Substitutions in a minibinder designed against GTP cyclohydrolase 1

The target was GTP cyclohydrolase 1 from an unclassified Mesorhizobium, the enzyme that catalyses the first step of bacterial folate synthesis. The site consisted mostly of loops, with adjoining strand and helix, and presented both hydrophobic and charged side chains.

Target sequence: MDLHSQILNDTEDGVSASAEGNSVGDGQPRAVGRVRPTRYDAEAAVRTLISWAGDDPARPGLIDTPARVIRAYEEWFAGYRQDPVRLLERTFDEIGGYNQAVELHDIAFHSFCEHHMAAIHGKAYIAYMPLNRVVGISKLARVVEACARRLQVQERLTDDIACAIEDALQPGGVAVVLVAEHGCMTSRGVHAHGTRMVTKRMLGVFETNIDLRREFLSSIPV

Starting sequence of the 94-residue binder: SKEFIEKFGLTEEEIEDFSDAAQLVFMRAYNLSVKGFLKYVKENGEDFMSKDELVEFLKNNPEFYDFFKELMEKHNITLSELHEIFIKLLLEAQ

A model of the two together, with the target as the first chain:
Amino acid sequence: MDLHSQILNDTEDGVSASAEGNSVGDGQPRAVGRVRPTRYDAEAAVRTLISWAGDDPARPGLIDTPARVIRAYEEWFAGYRQDPVRLLERTFDEIGGYNQAVELHDIAFHSFCEHHMAAIHGKAYIAYMPLNRVVGISKLARVVEACARRLQVQERLTDDIACAIEDALQPGGVAVVLVAEHGCMTSRGVHAHGTRMVTKRMLGVFETNIDLRREFLSSIPV
Amino acid sequence: SKEFIEKFGLTEEEIEDFSDAAQLVFMRAYNLSVKGFLKYVKENGEDFMSKDELVEFLKNNPEFYDFFKELMEKHNITLSELHEIFIKLLLEAQ
């Protein structure tokens, strides 16, 4: 299945390949939209990067590497084809008496830092306080995945997750904590092995009620 | 358990939504956190929630009732079959 053909397409892009359009009605050519490279072109780029690194893309151990990398990229960056708010659209009424935050801990995620495309990997910890709507527990993990499967900055990833939950559920509050290791900090520059970056976003009652926020933070291994 | 669920022609998305709804129903009916639910399933095997308990919950929770009713009608699932799927999906939620 071609995920690209199934996904709405509003991601920002920098492609300027103007197909000079004598388009009617508005005068604007469709060249404003982004051009997706072919798989062949993407694989060729990987071969170029192998050569730039100083190795031979034709050697037996690397001959299939471009295809493997591009298949991996389809998975690693699948989040660009997903709308996190829509992942939360199936909700149920919060019928009285359940006055607890819904928490999901230890949600594994993998992402890539936009600075050097180095790996980010870590755990997410999410809570929301239902007001009128609850959502399936698996959907929280799917939101993390959809936001993480993009080129990211950990602070933005944290905010993207929290905002998606807020927009979809309009809950009494949202709390998101990410704890992650960054490849760009361990393999390049700083060399901070074992360092974990912690980012947090608190909305609503988790922002305003210190007891609730403290209870959540004390329940996670930060 | 996958074979039984596949018998009715449920899509992967429908199975996920069914599993999510079943977990929410069970957590709500037994007043459990996510952690409490996972512990309960691990410790208690298949004896979660009787068919009668499920029906009673659904009578008092119309959005869950409508969700399961829609699936039952779409896939020609009886109440007894719904309950069997419900139990199997809760067991698999580990």

In the starting model, binder helix 2 lay against target Phe92, Glu94 and the stretch from Gly136 to Arg142, while binder helix 5 met the target loop around Phe92. All structures and binding outcomes described here were predicted by computer, and none was measured. Each mutant was compared with the parent sequence, meaning the best design up to that point.

(1) Changing phenylalanine 67 to leucine gave a far poorer predicted binder. In helix 5 of the binder, Phe67 had rested against target Arg90 and Phe92, whereas the mutant could not be placed reliably on the target. A flat aromatic ring may cover these side chains in a way that the smaller, branched leucine cannot.

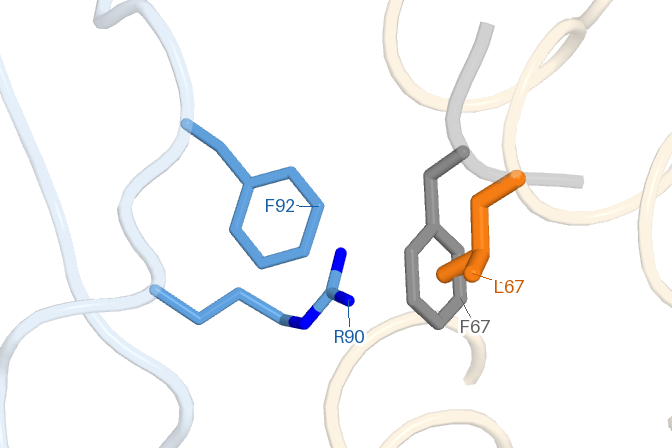
Binder phenylalanine 67 to leucine, with the old side chain in gray, the new one in orange and target Arg90 and Phe92 in blue. In every panel, a dashed line is a polar contact in that particular model; the description keeps to bonds found in a majority of the models.

(2) The mutant combining aspartate 20 to asparagine with arginine 28 to asparagine was a far poorer predicted binder. In binder helix 2, Asp20 had hydrogen-bonded to the backbone and side chain of target Ser138 and formed a salt bridge with target Lys139, while binder Arg28 had paired with target Glu94. Neutral amides cannot form these salt bridges, but the mutant yielded no dependable complex, and the effects of the two substitutions could not be separated.

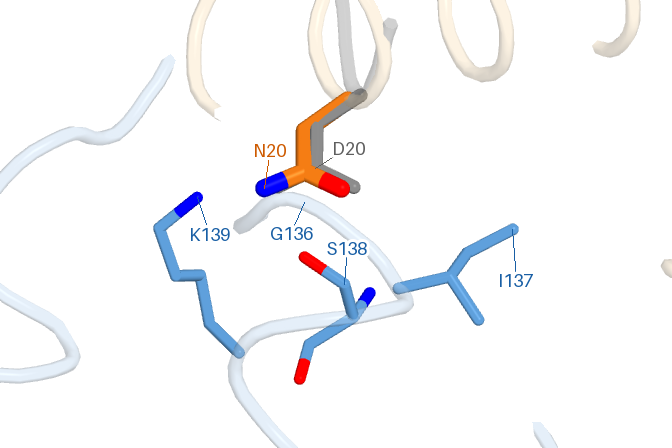
Aspartate 20 to asparagine, overlaid on the parent's pose beside target Gly136, Ile137, Ser138 and Lys139.

(3) Substitution of leucine 24 to lysine produced a much poorer predicted binder. Leu24, in binder helix 2, had made nonpolar contact with target Phe92, and the mutant's position on the target was uncertain. The likely cost was that of bringing a charged amine into a hydrophobic part of the interface.

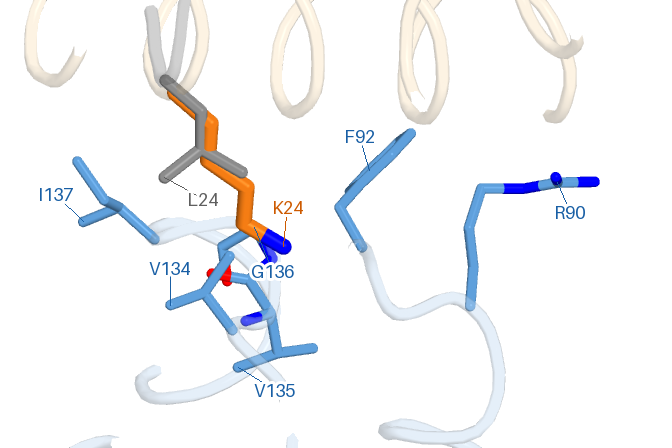
Leucine 24 to lysine, overlaid on the parent's pose near target Arg90, Phe92 and Val134 to Ile137.

(4) With arginine 28 changed to isoleucine, the design became a far better predicted binder. This helix 2 position gave up its salt bridge with target Glu94 and instead nestled against target Ile95 and Tyr98. Elsewhere, binder Asn31 gained a hydrogen bond to target Asn99, and binder Asp17 lost its packing against target Arg90. Covering nonpolar loop residues was apparently worth more than the ion pair. This mutant became the parent sequence.

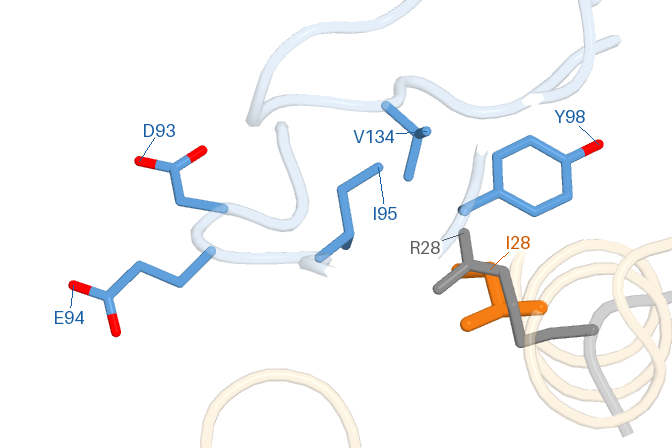
Arginine 28 to isoleucine, with target Asp93, Glu94, Ile95, Tyr98 and Val134.

(5) Leucine 24 to phenylalanine made a poorer predicted binder. The leucine had touched target Phe92 and Val134, whereas the ring lay against target Val102, Val134, Gly136 and Ile137 and left Phe92. Binder Asp20 also lost its salt bridge with target Lys139. The larger residue thus reached new partners, but seemingly at the expense of more useful interactions.

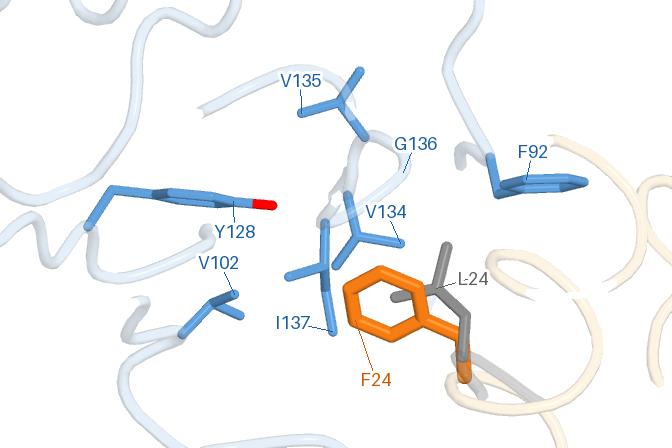
Leucine 24 to phenylalanine, among target residues including Phe92, Val102, Val134, Gly136 and Ile137.

(6) The serine 33 to lysine mutant was a far poorer predicted binder. Ser33, in the binder loop after helix 2, had only grazed target Tyr98, Gln100 and Ala101, and the lysine formed a salt bridge with target Glu215, outside the main site. That new contact did not explain the decline, although a long, charged side chain may be hard to accommodate in this loop.

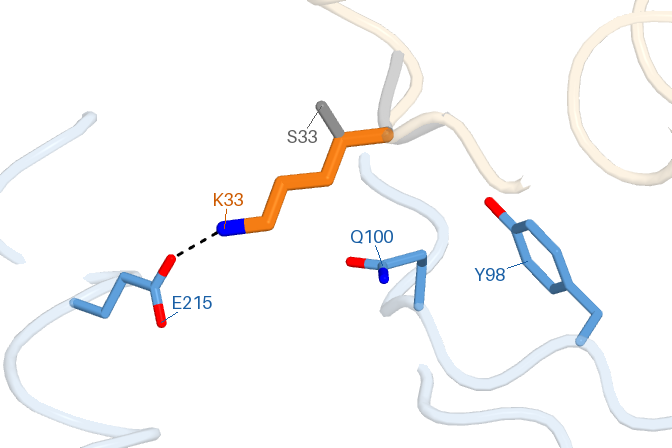
Serine 33 to lysine, with the parent binder overlaid on the mutant's pose near target Tyr98, Gln100 and Glu215.

(7) Converting asparagine 31 to tyrosine resulted in a much poorer predicted binder. From the same binder loop, Asn31 had hydrogen-bonded to the backbone and side chain of target Asn99 and, through its own backbone, to target Gln100. No trustworthy arrangement emerged for the mutant. A bulky phenol probably could not reproduce the close polar fit of the small amide.

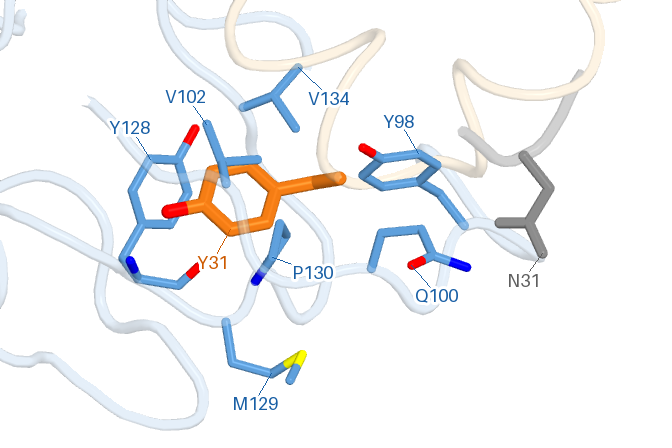
Asparagine 31 to tyrosine, overlaid on the parent's pose among target residues including Tyr98, Gln100, Val102 and Tyr128.

(8) Leucine 32 to tyrosine gave neither a better nor a poorer predicted binder. Both residues hydrogen-bonded to target Tyr98 through the backbone of the binder loop, which plausibly explained why the exchange of side chain mattered little. The parent sequence kept Leu32.

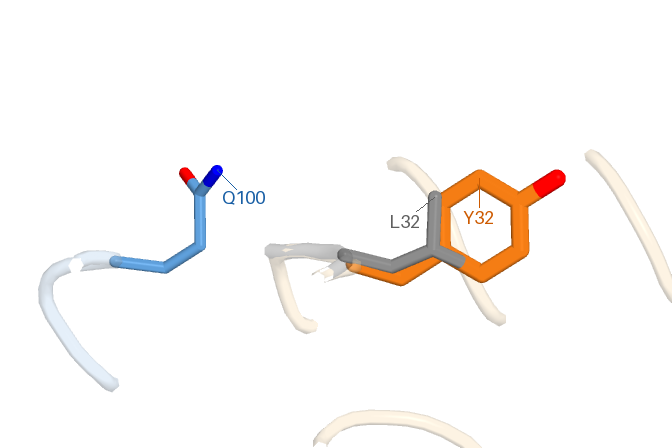
Leucine 32 to tyrosine, beside target Gln100.

(9) Changing glutamate 63 to serine yielded a better predicted binder. Glu63, in binder helix 5, had hydrogen-bonded to the backbone of target Asp93 while holding its negative charge near that residue's carboxylate. Serine preserved the hydrogen bond and settled against target Phe92, and binder Gln23 and Leu24 gained contact with target Ile137. Relief of charge repulsion was a likely cause. Ser63 joined Ile28 in the parent sequence.

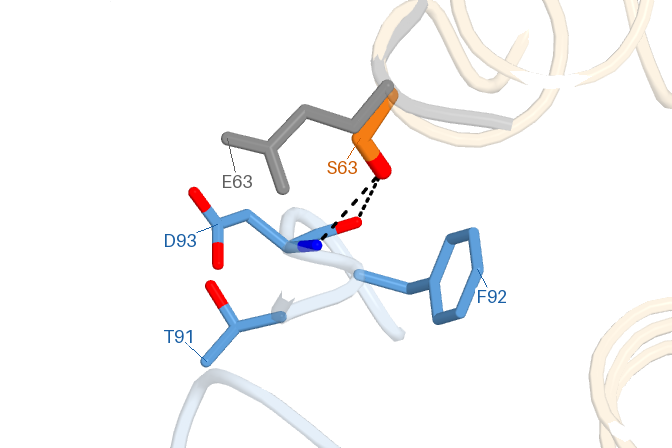
Glutamate 63 to serine, with the parent binder overlaid on the mutant's pose beside target Thr91, Phe92 and Asp93.

(10) Together, phenylalanine 64 to valine and glutamate 73 to histidine made a poorer predicted binder. Both positions lay in binder helix 5. Val64 still touched target Phe92, position 73 had no persistent target contact with either residue, and binder Leu24 gained contact with target Val135. Loss of an aromatic partner for Phe92 was a plausible cause, but the valine was not tested alone.

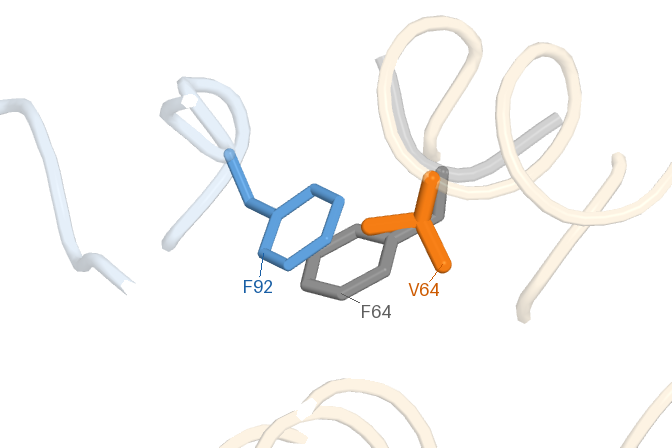
Phenylalanine 64 to valine, beside target Phe92.

(11) Aspartate 17 to tyrosine, paired with glutamate 73 to valine, gave a poorer predicted binder. In binder helix 2, Asp17 had formed a salt bridge with target Lys139, whereas the tyrosine simply leaned on target Arg90 and Lys139. Binder Leu24 lost contact with target Ile137, and binder Val73 made no lasting contact. These basic target residues may prefer an acidic partner, although a contribution from position 73 could not be excluded.

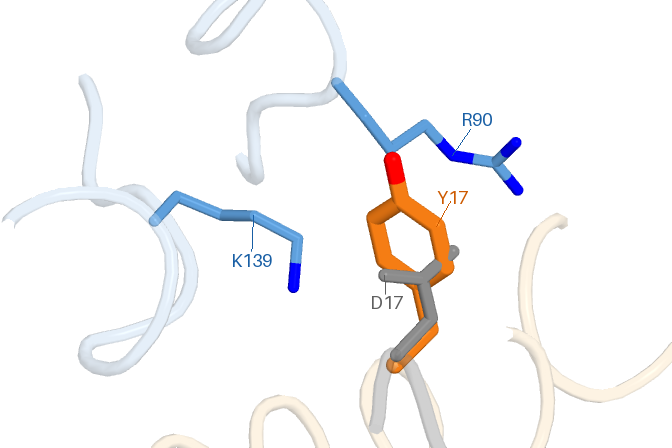
Aspartate 17 to tyrosine, with target Arg90 and Lys139.

(12) The isoleucine 28 to leucine mutant was about as good a predicted binder as the parent sequence. Leucine kept the contact with target Tyr98 but not that with Ile95. Binder Asn61 and Ser63 gained interactions with target Glu94, while binder Ala21, Leu24 and Asn31 lost contacts with target Phe92, Ile137 and Gln100, respectively. Gains and losses appeared to balance, and Ile28 was retained.

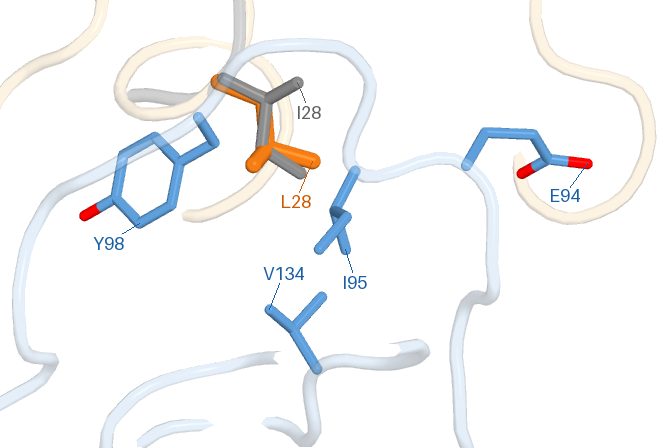
Isoleucine 28 to leucine, with target Glu94, Ile95, Tyr98 and Val134.

(13) Substituting glutamate 73 to asparagine left a comparable predicted binder. Neither side chain engaged the target consistently from helix 5, and the loss of contact between binder Ala21 and target Phe92 carried no evident cost. This tolerance suggested, without proving, that positions 64 and 17 accounted for the declines in mutants 10 and 11. The parent sequence was unchanged.

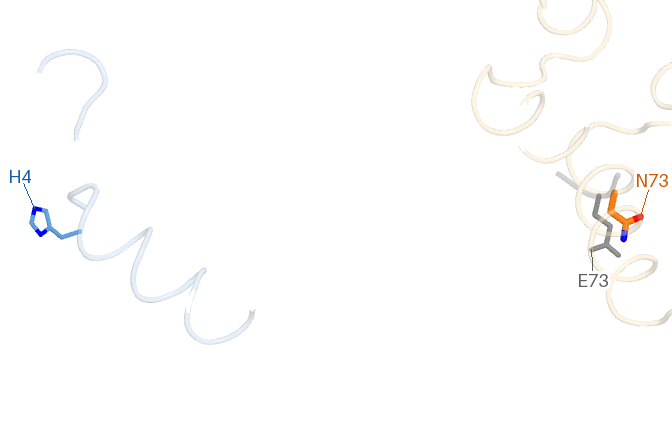
Glutamate 73 to asparagine, shown with target His4.

(14) When isoleucine 28 to arginine was combined with leucine 79 to phenylalanine, the result was a poorer predicted binder. Arg28 regained the salt bridge with target Glu94 and touched Tyr98, but not Ile95. The binder shifted, its Gln23 and Leu24 leaving target Ile137 and its Asn31 trading a hydrogen bond to the target Asn99 backbone for one to Gln100. Position 79, in binder helix 6, had no stable target contact before or after, but this mutant alone could not apportion the effect.

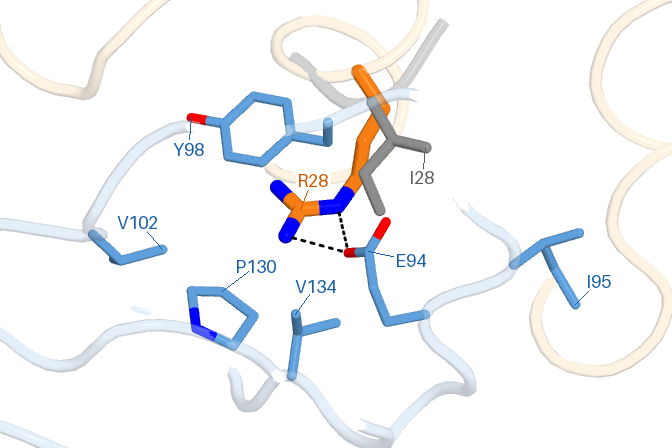
Isoleucine 28 to arginine, with target Glu94, Ile95, Tyr98, Val102, Pro130 and Val134.

(15) Proline 62 to histidine produced an essentially equivalent predicted binder. Pro62, in binder helix 5, had scarcely reached target Glu94, whereas the histidine lay against it and hydrogen-bonded to it through both backbone and side chain. Binder Ser63 also gained a hydrogen bond to target Asp93. These polar contacts brought no clear benefit, perhaps because they replaced similar bonds to water, and the substitution was not kept.

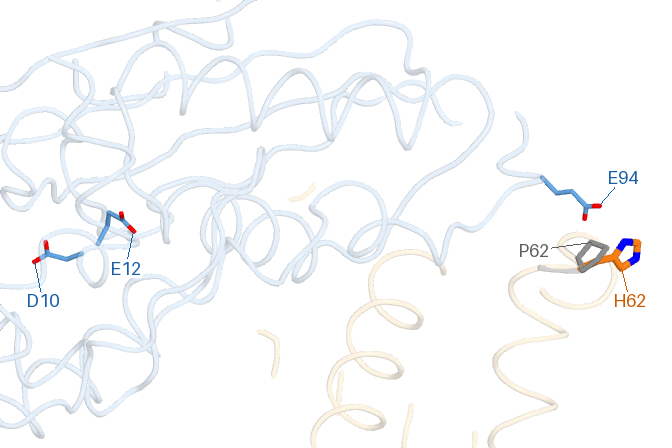
Proline 62 to histidine, with target Asp10, Glu12 and Glu94.

(16) On its own, isoleucine 28 to arginine gave a poorer predicted binder. Arginine again paired with target Glu94 and touched Tyr98 without Ile95, and the binder again moved. Binder Glu16 and Asp17 gained contacts with target Arg142 and Arg90, respectively, but binder Gln23 and Leu24 parted from target Ile137, and binder Met27 from target Tyr98. The arginine was therefore sufficient for a decline like that of mutant 14, supporting a preference for aliphatic packing at this position.

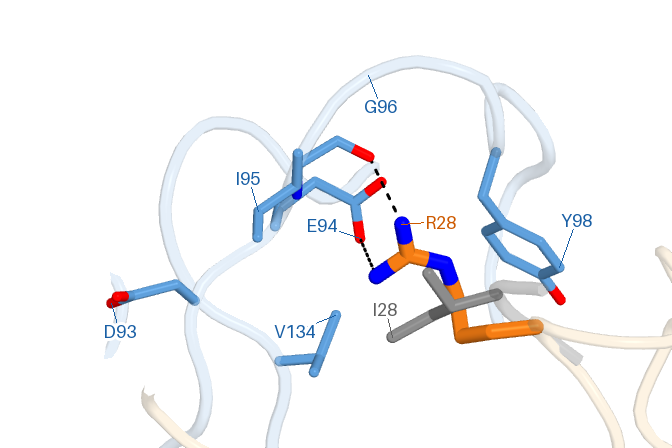
Isoleucine 28 to arginine, with target Asp93 to Gly96, Tyr98 and Val134.

(17) The mutant carrying phenylalanine 26 to valine and phenylalanine 37 to methionine was a better predicted binder. Neither phenylalanine, in binder helices 2 and 3 respectively, had made sustained contact with the target; nor did Val26, and Met37 only brushed target Ile137. Elsewhere, binder Asp20 gained a hydrogen bond to the target Ile137 backbone, binder Met27 reached target Val102, and binder Leu24 exchanged target Ile137 for Val135. Repacking within the binder may have seated helix 2 more favorably, although neither substitution could be credited individually. Both were carried forward.

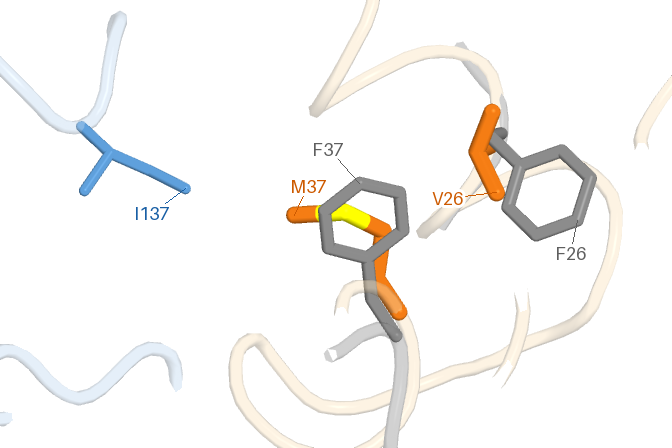
Phenylalanine 37 to methionine and phenylalanine 26 to valine, with target Ile137.

(18) Changing aspartate 20 to histidine led to a far poorer predicted binder. Histidine lay against target Gly136, Ile137 and Ser138, but lacked the aspartate's hydrogen bonds to Ile137 and Ser138 and its salt bridge with Lys139. Binder Glu16 and Asp17 also lost their salt bridges with target Lys139, and binder Gln23 lost contact with target Ile137. A short carboxylate seemed particularly suited to accepting backbone hydrogen bonds beside a positive charge, consistent with mutant 2.

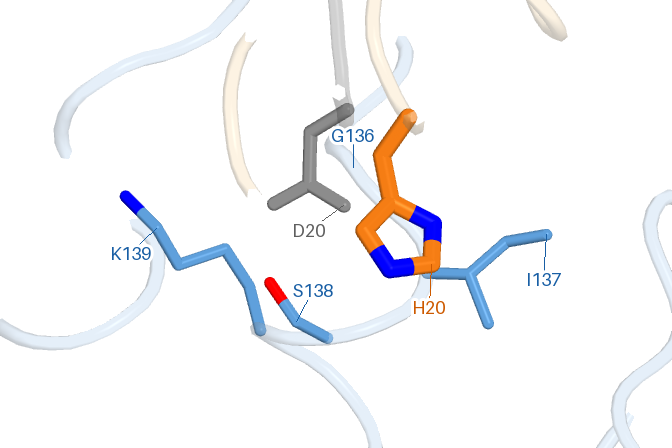
Aspartate 20 to histidine, with target Gly136, Ile137, Ser138 and Lys139.

The best design overall was mutant 17, a far better predicted binder than the starting sequence, with a confidently modelled interface. It carried phenylalanine 26 to valine, arginine 28 to isoleucine, phenylalanine 37 to methionine and glutamate 63 to serine.

Final sequence: SKEFIEKFGLTEEEIEDFSDAAQLVVMIAYNLSVKGMLKYVKENGEDFMSKDELVEFLKNNPSFYDFFKELMEKHNITLSELHEIFIKLLLEAQ

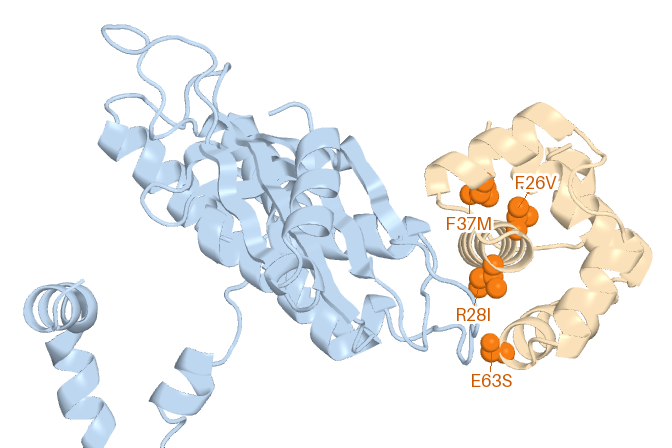
The final complex, with the target in pale blue, the binder in pale orange and the side chains that differ from the start as orange spheres.

Overall, the predictions favored a binder helix 2 that was acidic at one end and hydrophobic further along. Binder Glu16, Asp17 and Asp20 complemented the basic patch of target Arg90, Lys139 and Arg142, with Asp20 also bonding to the backbone of target Ile137 and Ser138. Binder Leu24, Met27, Ile28 and Val34 covered the nonpolar surface that included target Phe92, Ile95, Tyr98, Val134 and Ile137. Leucine was preferred to phenylalanine or lysine at position 24, and isoleucine or leucine to arginine at position 28.

Elsewhere in the binder, the predictions favored a small amide at position 31 for target Asn99, serine over lysine at 33, and a small, neutral hydrogen-bonding residue at 63 beside target Asp93. Target Phe92 was best served by phenylalanine at binder position 67 and probably at 64. Val26 and Met37 helped as a pair, while positions 32, 62 and 73 tolerated the single substitutions tried. The changes to avoid, as modelled, were removing acids from opposite the basic patch, placing charge on the hydrophobic surface or an acid beside target Asp93, putting bulky rings at binder positions 20, 24 or 31, and giving up nonpolar packing for a salt bridge.